The starting design was a 74-residue minibinder, modelled against a protein adenylyltransferase from Methanomicrobiales.

Target sequence: MPISPTKHMQDTAGILDQLRGMRHELEEQYHVKRIGIFGSYAKKAQTDESDLDLVVEFSRPIGMLAFVHLKDLLSQKFNLRIDLVTPDGLHPLIRDRVMHEVVYA

Starting binder sequence: PSKPLRELKAFIKAALDTVSNMSLADAPGRDEHYDRFIKKLDEAESVGDIVALIAEVNAVFSAAQAEMMRKHNQ

Computed backbone of the complex, before any changes:
């Protein structure tokens, strides 16, 4: 019987479910093609200090302010610090490894 | 600088750090772009200067995104 004392110990399935529930907003407002979880949350190794690591792919280029607004929207939704990246924002040496572990919404 | 302009600059600084760490991390000339943008932000004296800077940042950011999309389609 696990005890889950705080909101920052959210599980991966719940986060994915909420991302799926936001799909129309993400697609319409931010041109999101797909979004997925990687890092500690994808490996179910997160702590109460872990950022939520998200990789996002867009159907067309978006501007700086829209990208920041998307990050802030997600941070507010999950009450977590968000590390939002595109695949090209990942270091080339780790990109393939990260992309293999991604769990998409 | 006025309080609204100072607050806008602080917001744009945080936005530049966010974008530079996430989407431009692997882009050629990242440090050169960041240094240039920070210098222009520091020198901005009007909302118009800030708008021009955002357009310049968006051009760099869009070019990086478009290149990745082109490679993905090959």
């Amino acid at each position: 019987m696990p005890i889950s004392p705080t909101k920052h110990m959210q599980d991966t399935a719940g986060i994915l479910d909420q991302l799926r529930g936001m799909r129309h907003e993400l697609e319409e407002q931010y041109h999101v093609k797909r979004i997925g979880i990687f890092g500690s949350y994808a490996k179910k190794a997160q702590t109460d200090e872990s950022d939520l690591d998200l990789v996002v792919e867009f159907s067309r280029p978006i501007g700086m302010l829209a990208f920041v607004h998307l990050k802030d929207l997600l941070s507010q939704k999950f009450n977590l610090r968000i590390d939002l990246v595109t695949p090209d924002g990942l270091h080339p040496l780790i990109r393939d490894r990260v992309m293999h572990e991604v769990v998409y919404a | 600088p006025s309080k609204p302009l100072r607050e806008l600059k602080a917001f744009i600084k945080a936005a530049l750090d966010t974008v530079s760490n996430m989407s431009l991390a692997d882009a050629p000339g990242r440090d050169e772009h960041y240094d240039r943008f920070i210098k222009k932000l520091d020198e901005a004296e009007s909302v118009g200067d800030i708008v021009a800077l955002i357009a310049e940042v968006n051009a760099v950011f869009s070019a990086a995104q478009a290149e990745m999309m082109r490679k993905h389609n090959q």

The binder sat with helices 1 and 3 against the target. Its A15, L16, V19, V57 and F61 surrounded target M64, while its M22 and F61 met target F67. Further along helix 3, binder Q65 and M69 lay against the target loop around P61, and binder loop residue D26 formed a salt bridge with target R95. All structures and binding outcomes described here were predicted computationally, and none was measured.

## Design 1: position 62

The edit was S to Y at position 62, and predicted affinity increased. The serine, in helix 3, had only grazed target P61 and I62, whereas the tyrosine rested against both and reached G63. Its broad ring probably covered loop surface that serine left exposed. Binder M22 also gained a backbone hydrogen bond with target T86. This became the current lead.

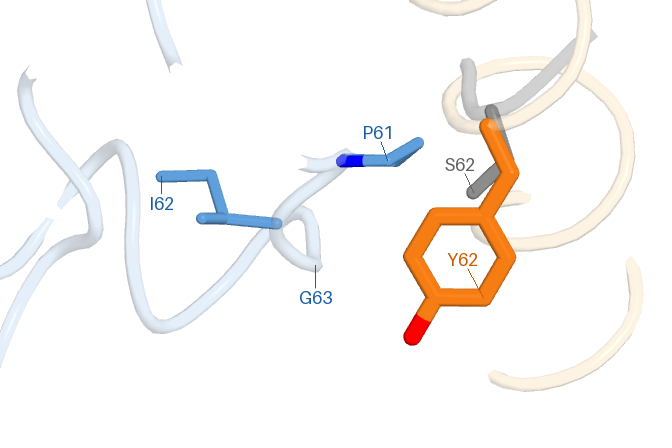
S to Y at binder position 62 beside target P61, I62 and G63, with the old side chain gray, the new one orange and target residues blue. Only one of the repeated predictions is pictured each time, with dashes for its possible hydrogen bonds; the discussion ignores those that don't recur across predictions.

## Design 2: position 61

With F to M at position 61, computed binding went up, and the edit was kept. This helix 3 residue held on to target G63 and M64 but gave up I62 and F67. Binder I12 now reached target M64, while binder A25 left target G89. Flexible methionine may have let the helices settle around target M64 better than a rigid ring did.

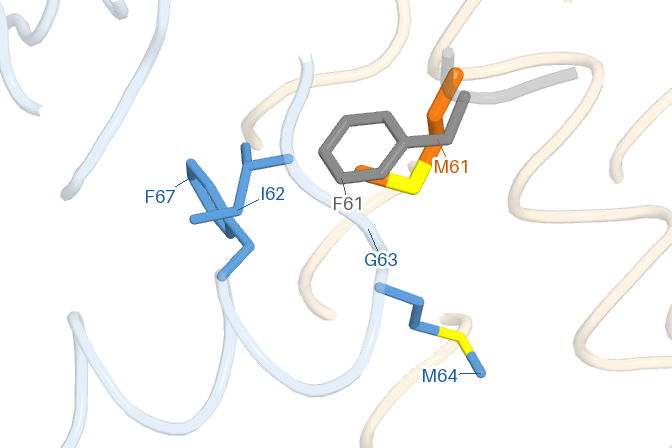
F to M at binder position 61, with target I62, G63, M64 and F67.

## Design 3: positions 16 and 18

Two edits in helix 1, L to Y at position 16 and T to Y at position 18, decreased predicted affinity sharply. Binder L16 had touched target M64, and binder T18 had touched target F67, V68 and K71. The variant could not be placed reliably. Crowding by the rings was plausible, but neither edit could be singled out, and both were dropped.

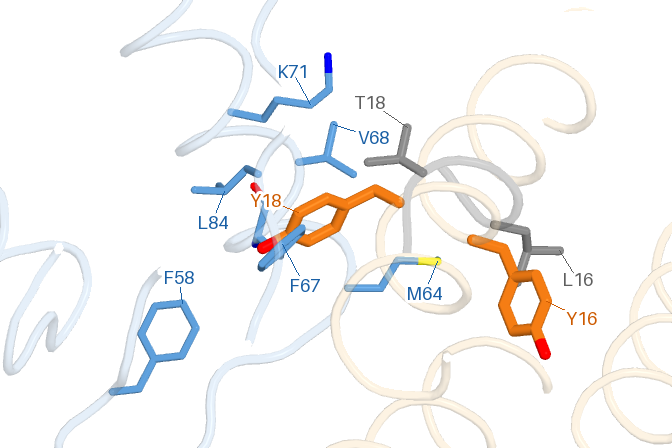
L to Y at binder position 16 and T to Y at position 18, overlaid on the earlier pose near target M64, F67, V68 and K71.

## Design 4: positions 18 and 61

Pairing T to W at position 18 with M to Y at position 61 sent computed binding far down. In the current lead, T18 lay against target F67, V68 and K71, and M61 against target G63 and M64. Added bulk on both binder helices may have obstructed the fit, though no dependable pose emerged to show it. Neither edit was kept.

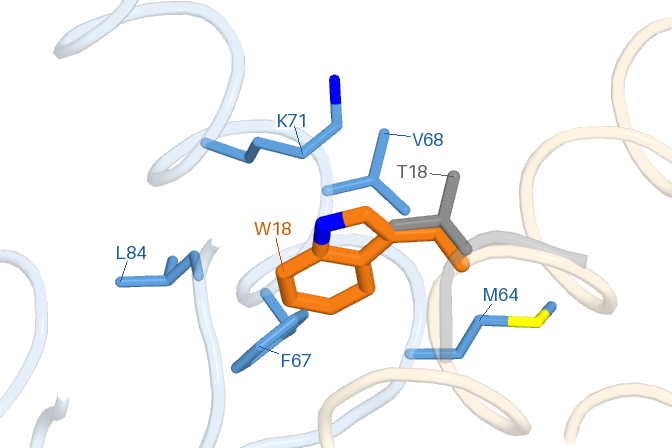
T to W at binder position 18, superimposed on the earlier pose beside target M64, F67, V68 and K71.

## Design 5: positions 22 and 26

M to G at position 22 and D to N at position 26 together left predicted affinity about level. Binder M22 had contacted target F67, and binder D26 had shared a backbone hydrogen bond with target D88. Both replacements only skimmed the target. Binder A25 regained target G89 as binder F11 lost target L65. Neither original side chain seemed essential, and the current lead stood.

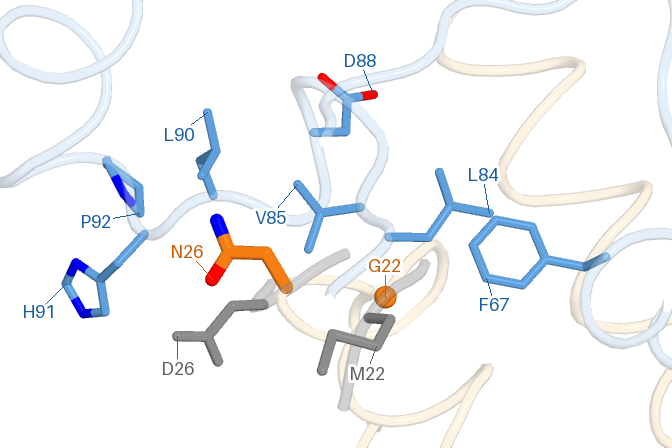
M to G at binder position 22 and D to N at position 26, with target F67, V85, D88 and P92.

## Design 6: positions 22 and 25

After M to A at position 22 and A to N at position 25, computed binding went up. In helix 1, A22 kept the contact with target F67 and made a hydrogen bond from its backbone to target T86. In the loop, A25 had brushed target D88, and N25 found no consistent partner. A smaller residue 22 may have let the backbone approach more closely, but the edits were not tested apart. Both were carried forward.

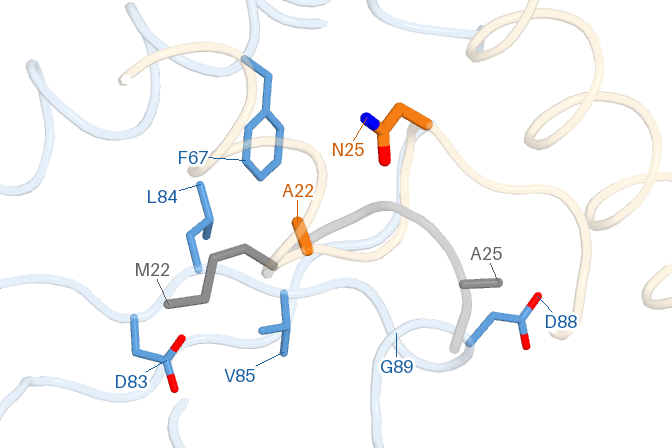
M to A at binder position 22 and A to N at position 25, with target F67, V85, D88 and G89.

## Design 7: position 62

Y to E at position 62 decreased predicted affinity. Tyrosine had spanned target P61, I62 and G63, while glutamate reached only P61. Binder S23 gained target T86 and binder D26 formed a salt bridge with target R95, but these did not compensate. The uncharged stretch of loop apparently suited a ring better than a carboxylate, and Y62 stayed.

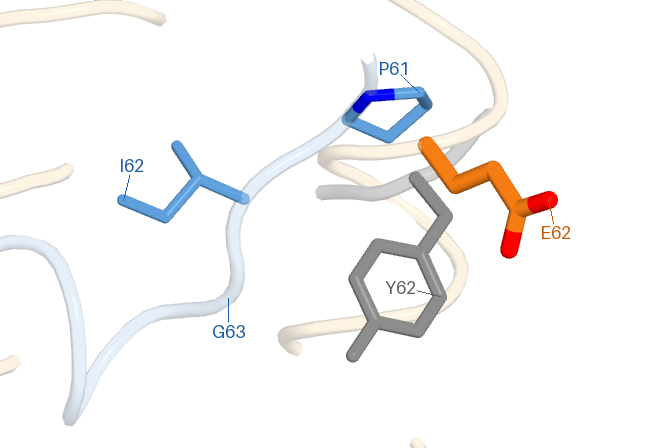
Y to E at binder position 62, with target P61, I62 and G63.

## Design 8: positions 24 and 54

This design combined L to H at position 24 with I to F at position 54, and computed binding went down steeply. Binder L24, in the loop, had touched target F67, and binder I54, in helix 3, had touched target M64. Added polarity or added bulk could have disturbed these nonpolar contacts, but the pose was too uncertain to tell. Both edits were discarded.

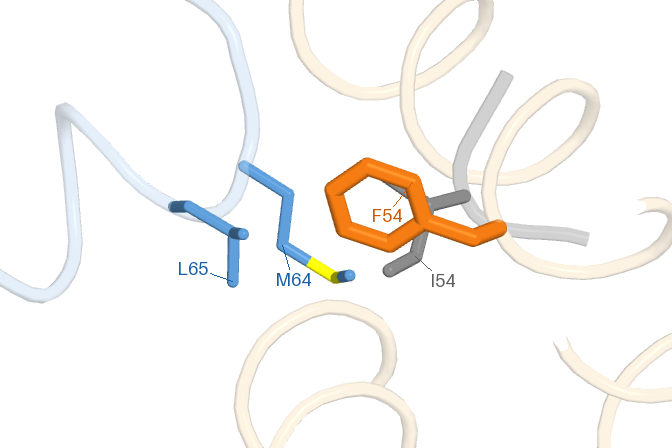
I to F at binder position 54, overlaid on the earlier pose with target M64 and L65.

## Design 9: position 23

With S to V at position 23, predicted affinity increased. At this end of helix 1, serine had contacted target G89, whereas valine met target F67, probably a good partner for its nonpolar branches. Binder A22 also gained target V85, binder I54 gained target L65, and binder D26 paired with target R95. The design took over as the current lead.

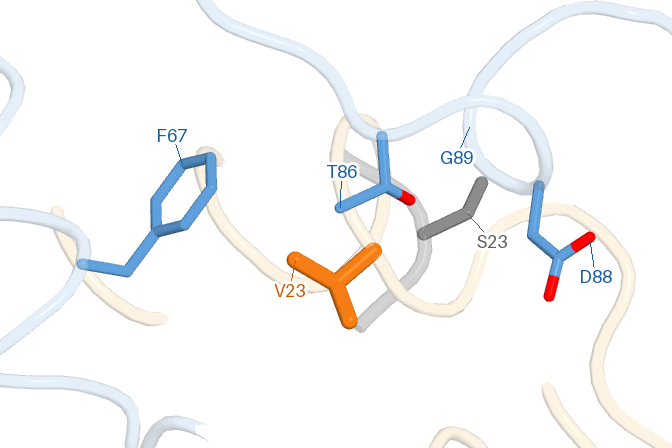
S to V at binder position 23, with target F67, T86, D88 and G89.

## Design 10: position 69

M to E at position 69 made little difference to computed binding. The methionine, late in helix 3, had rested on target R60 and P61. Glutamate held no lasting contact, despite the nearby arginine, and binder I54 lost target M64. This edge of the interface seemed to contribute little. The edit was not kept.

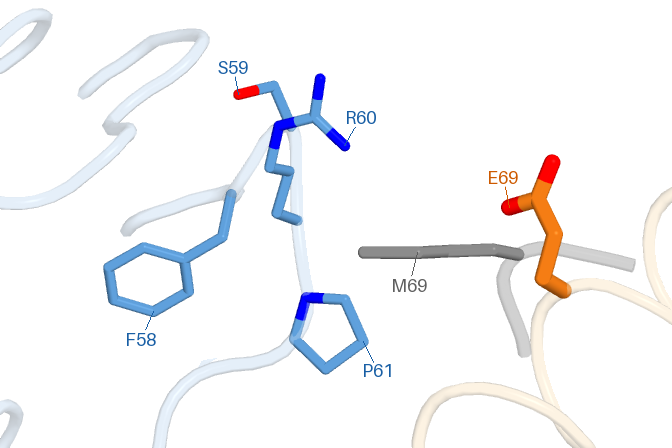
M to E at binder position 69, with target F58, S59, R60 and P61.

## Design 11: position 54

The edit I to L at position 54 left predicted affinity essentially unchanged. Isoleucine had touched target M64 and L65. Leucine kept only L65, which binder F11 now reached too. The site appeared to tolerate different branching at the same size, and the current lead retained I54.

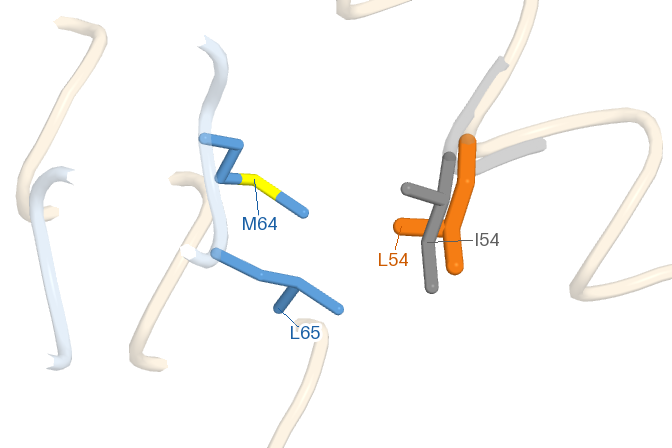
I to L at binder position 54, with target M64 and L65.

## Design 12: position 18

When T to W at position 18 was tried alone, computed binding went down. Threonine had contacted target F67, and tryptophan added target K71, D83 and L84. The wider contact did not explain the decline, although covering charged groups with a large ring may have carried a cost. The drop was milder than in design 4, and T18 stayed.

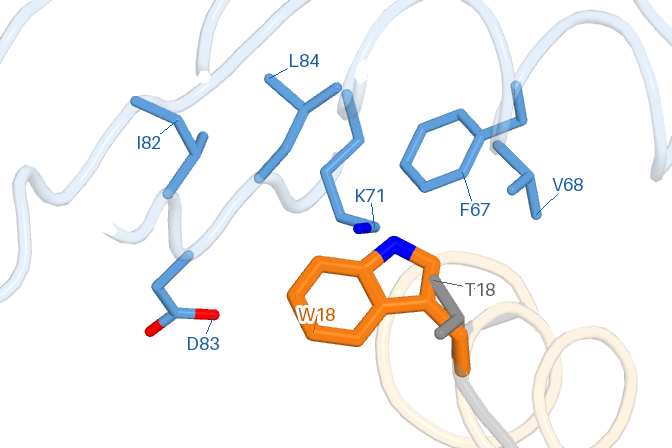
T to W at binder position 18, with target F67, K71, D83 and L84.

## Design 13: position 26

After D to L at position 26, predicted affinity held about steady. This loop residue traded its salt bridge with target R95 for nonpolar contact with target P92. Either the two were of similar value or neither mattered much. The current lead was unchanged.

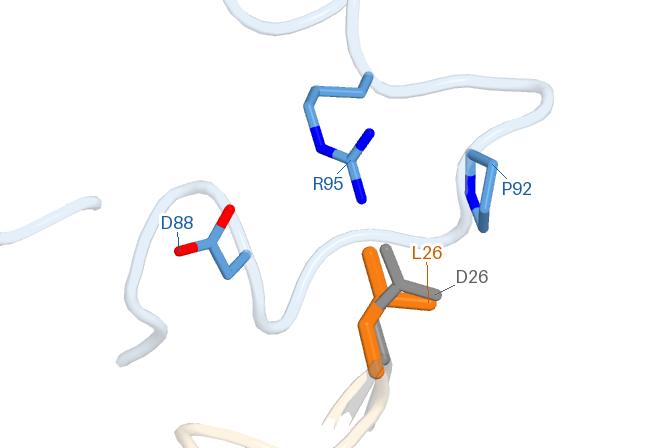
D to L at binder position 26, with target D88, P92 and R95.

## Design 14: position 16

L to D at position 16 brought a large decrease in predicted affinity and was rejected. Leucine had formed part of the nonpolar wall around target M64, and the variant had no trustworthy placement. Burying a charge beside methionine was probably costly, and aspartate may also have destabilized helix 1.

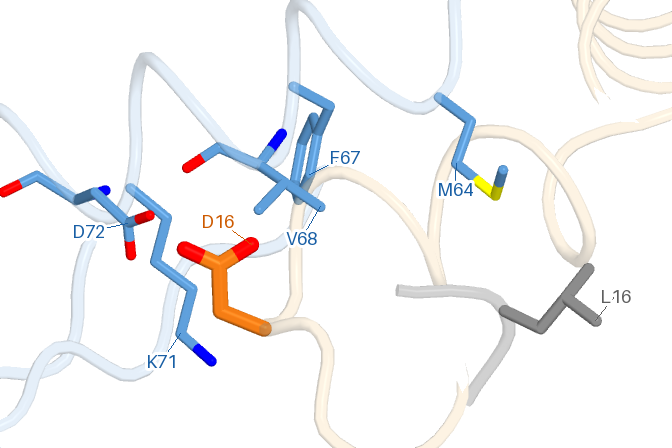
L to D at binder position 16, superimposed on the earlier pose near target M64, F67 and V68.

## Design 15: position 54

With I to W at position 54, computed binding went down a long way. Tryptophan kept target L65 and lost M64, but leucine had done the same without penalty. The lost contact therefore could not explain the result alone, and the bulk of the ring was the likelier cause. I54 remained.

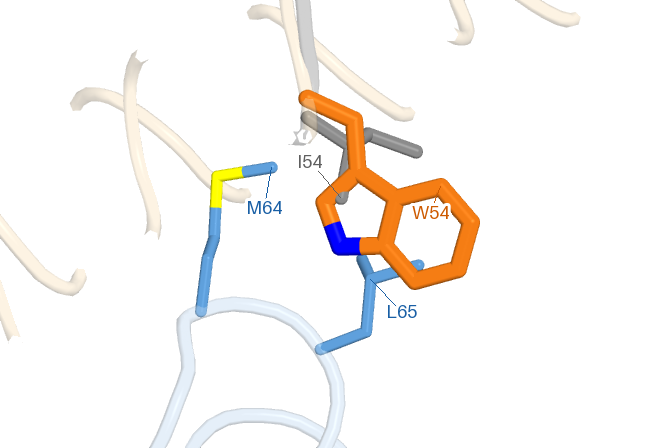
I to W at binder position 54, with target M64 and L65.

## Design 16: positions 22 and 61

A to T at position 22, together with M to Y at position 61, decreased predicted affinity greatly. Residue 22 kept target V85 and one backbone hydrogen bond with T86 but lost F67. Binder Y61 merely grazed target M64, where methionine had covered G63 and M64. Binder I12 and I54 also lost target M64, although binder V23 and M69 gained target T86 and F58, respectively. Looser enclosure of target M64 was a plausible cause, but neither edit was isolated. Both were dropped.

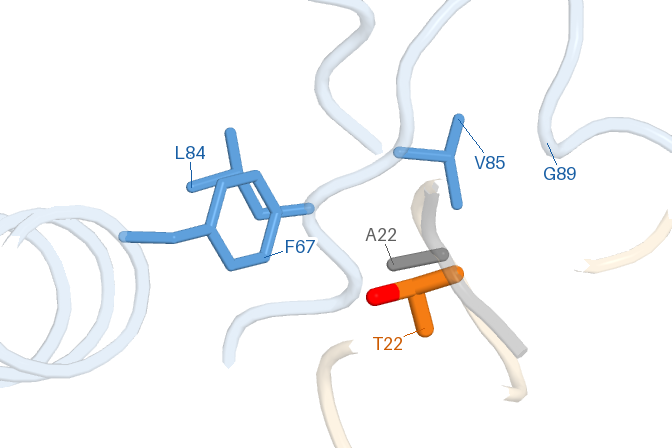
A to T at binder position 22, with target F67, L84, V85 and G89.

## Design 17: position 64

The edit was A to Y at binder position 64, and computed binding went up. The alanine, in helix 3, had made no persistent contact. Tyrosine lay against target D88 and hydrogen-bonded to its backbone, suggesting that a long side chain with a polar tip suited this gap. Binder I54 lost target L65. The design became the current lead.

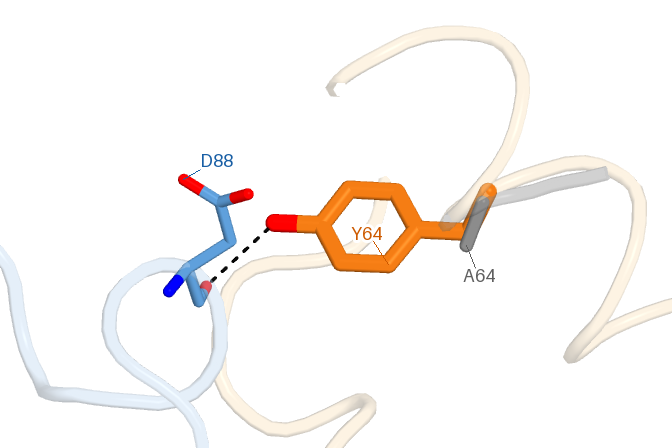
A to Y at binder position 64, with target D88.

## Design 18: position 26

D to E at position 26 left predicted affinity much the same. The longer acid stayed against target P92 but lost the salt bridge with R95, and binder N25 lost a hydrogen bond to the backbone of target G89. These polar loop contacts appeared dispensable. The edit was not carried forward.

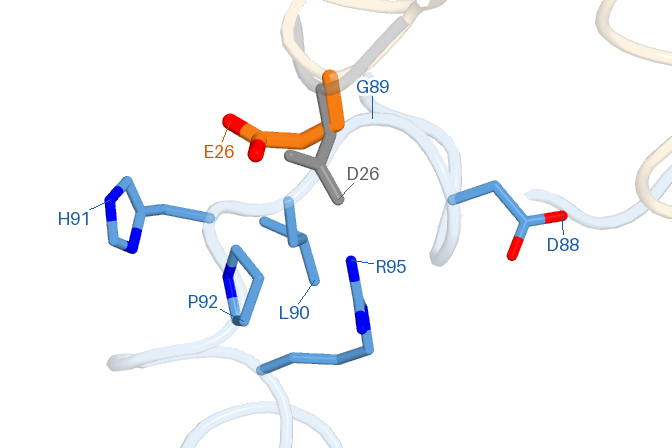
D to E at binder position 26, with target G89, P92 and R95.

## Design 19: position 18

Following T to V at position 18, computed binding was about unchanged. Valine, similar in shape, kept target F67 and V68 but lost K71, and binder Q65 stopped packing against target I62. Compact size seemed to matter more than the hydroxyl. The current lead kept T18.

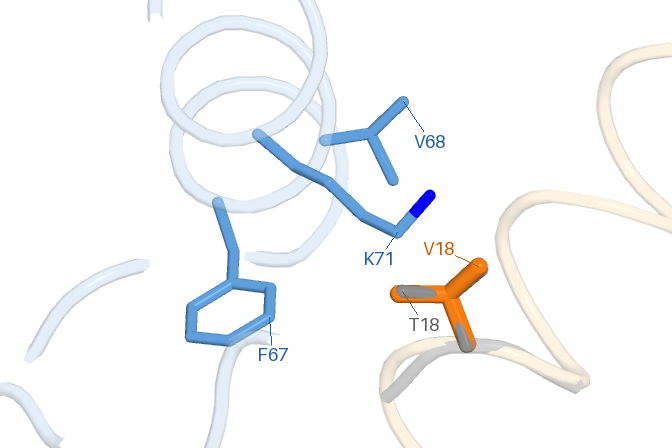
T to V at binder position 18, with target F67, V68 and K71.

## The final design and what the target favored

Design 17 was the best overall, with predicted affinity far above that of the start. It differed from the start by carrying A22, V23, N25, M61, Y62 and Y64.

Final binder sequence: PSKPLRELKAFIKAALDTVSNAVLNDAPGRDEHYDRFIKKLDEAESVGDIVALIAEVNAVMYAYQAEMMRKHNQ

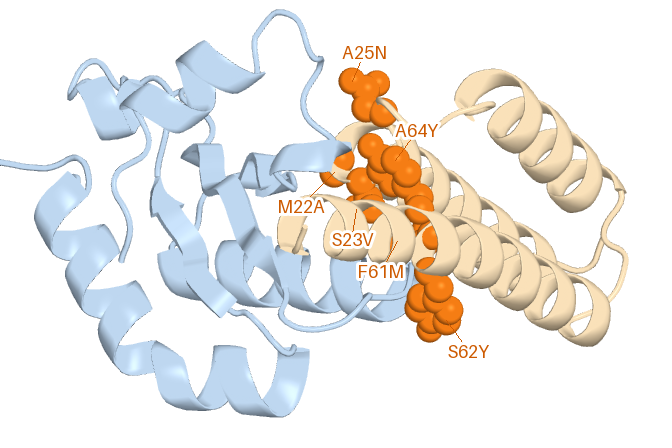
The whole final complex, with the target pale blue, the binder pale orange and side chains that differ from the start as orange spheres.

The predictions favored a nonpolar enclosure for target M64. In the confidently modelled final interface, binder I12, A15, V19, I54, V57 and M61 supplied it, while binder N58 hydrogen-bonded to that residue's backbone. Methionine was preferred to phenylalanine at position 61, and isoleucine or leucine served at 54.

Against target F67, the predictions favored compact binder side chains: threonine or valine at 18 and valine at 23. Alanine at 22 accompanied backbone hydrogen bonding to target T86, though its gain came jointly with N25. Rings helped where small residues had fallen short of the target, with binder Y62 over target P61 to G63 and binder Y64 at target D88. Binder positions 26 and 69 tolerated the replacements tried.

The predictions disfavored aspartate at binder position 16, glutamate at 62 and tryptophan at 18 or 54. Tyrosine at 16, 18 or 61, threonine at 22, histidine at 24 and phenylalanine at 54 appeared only in pairs that fared badly, so the case against each was less certain.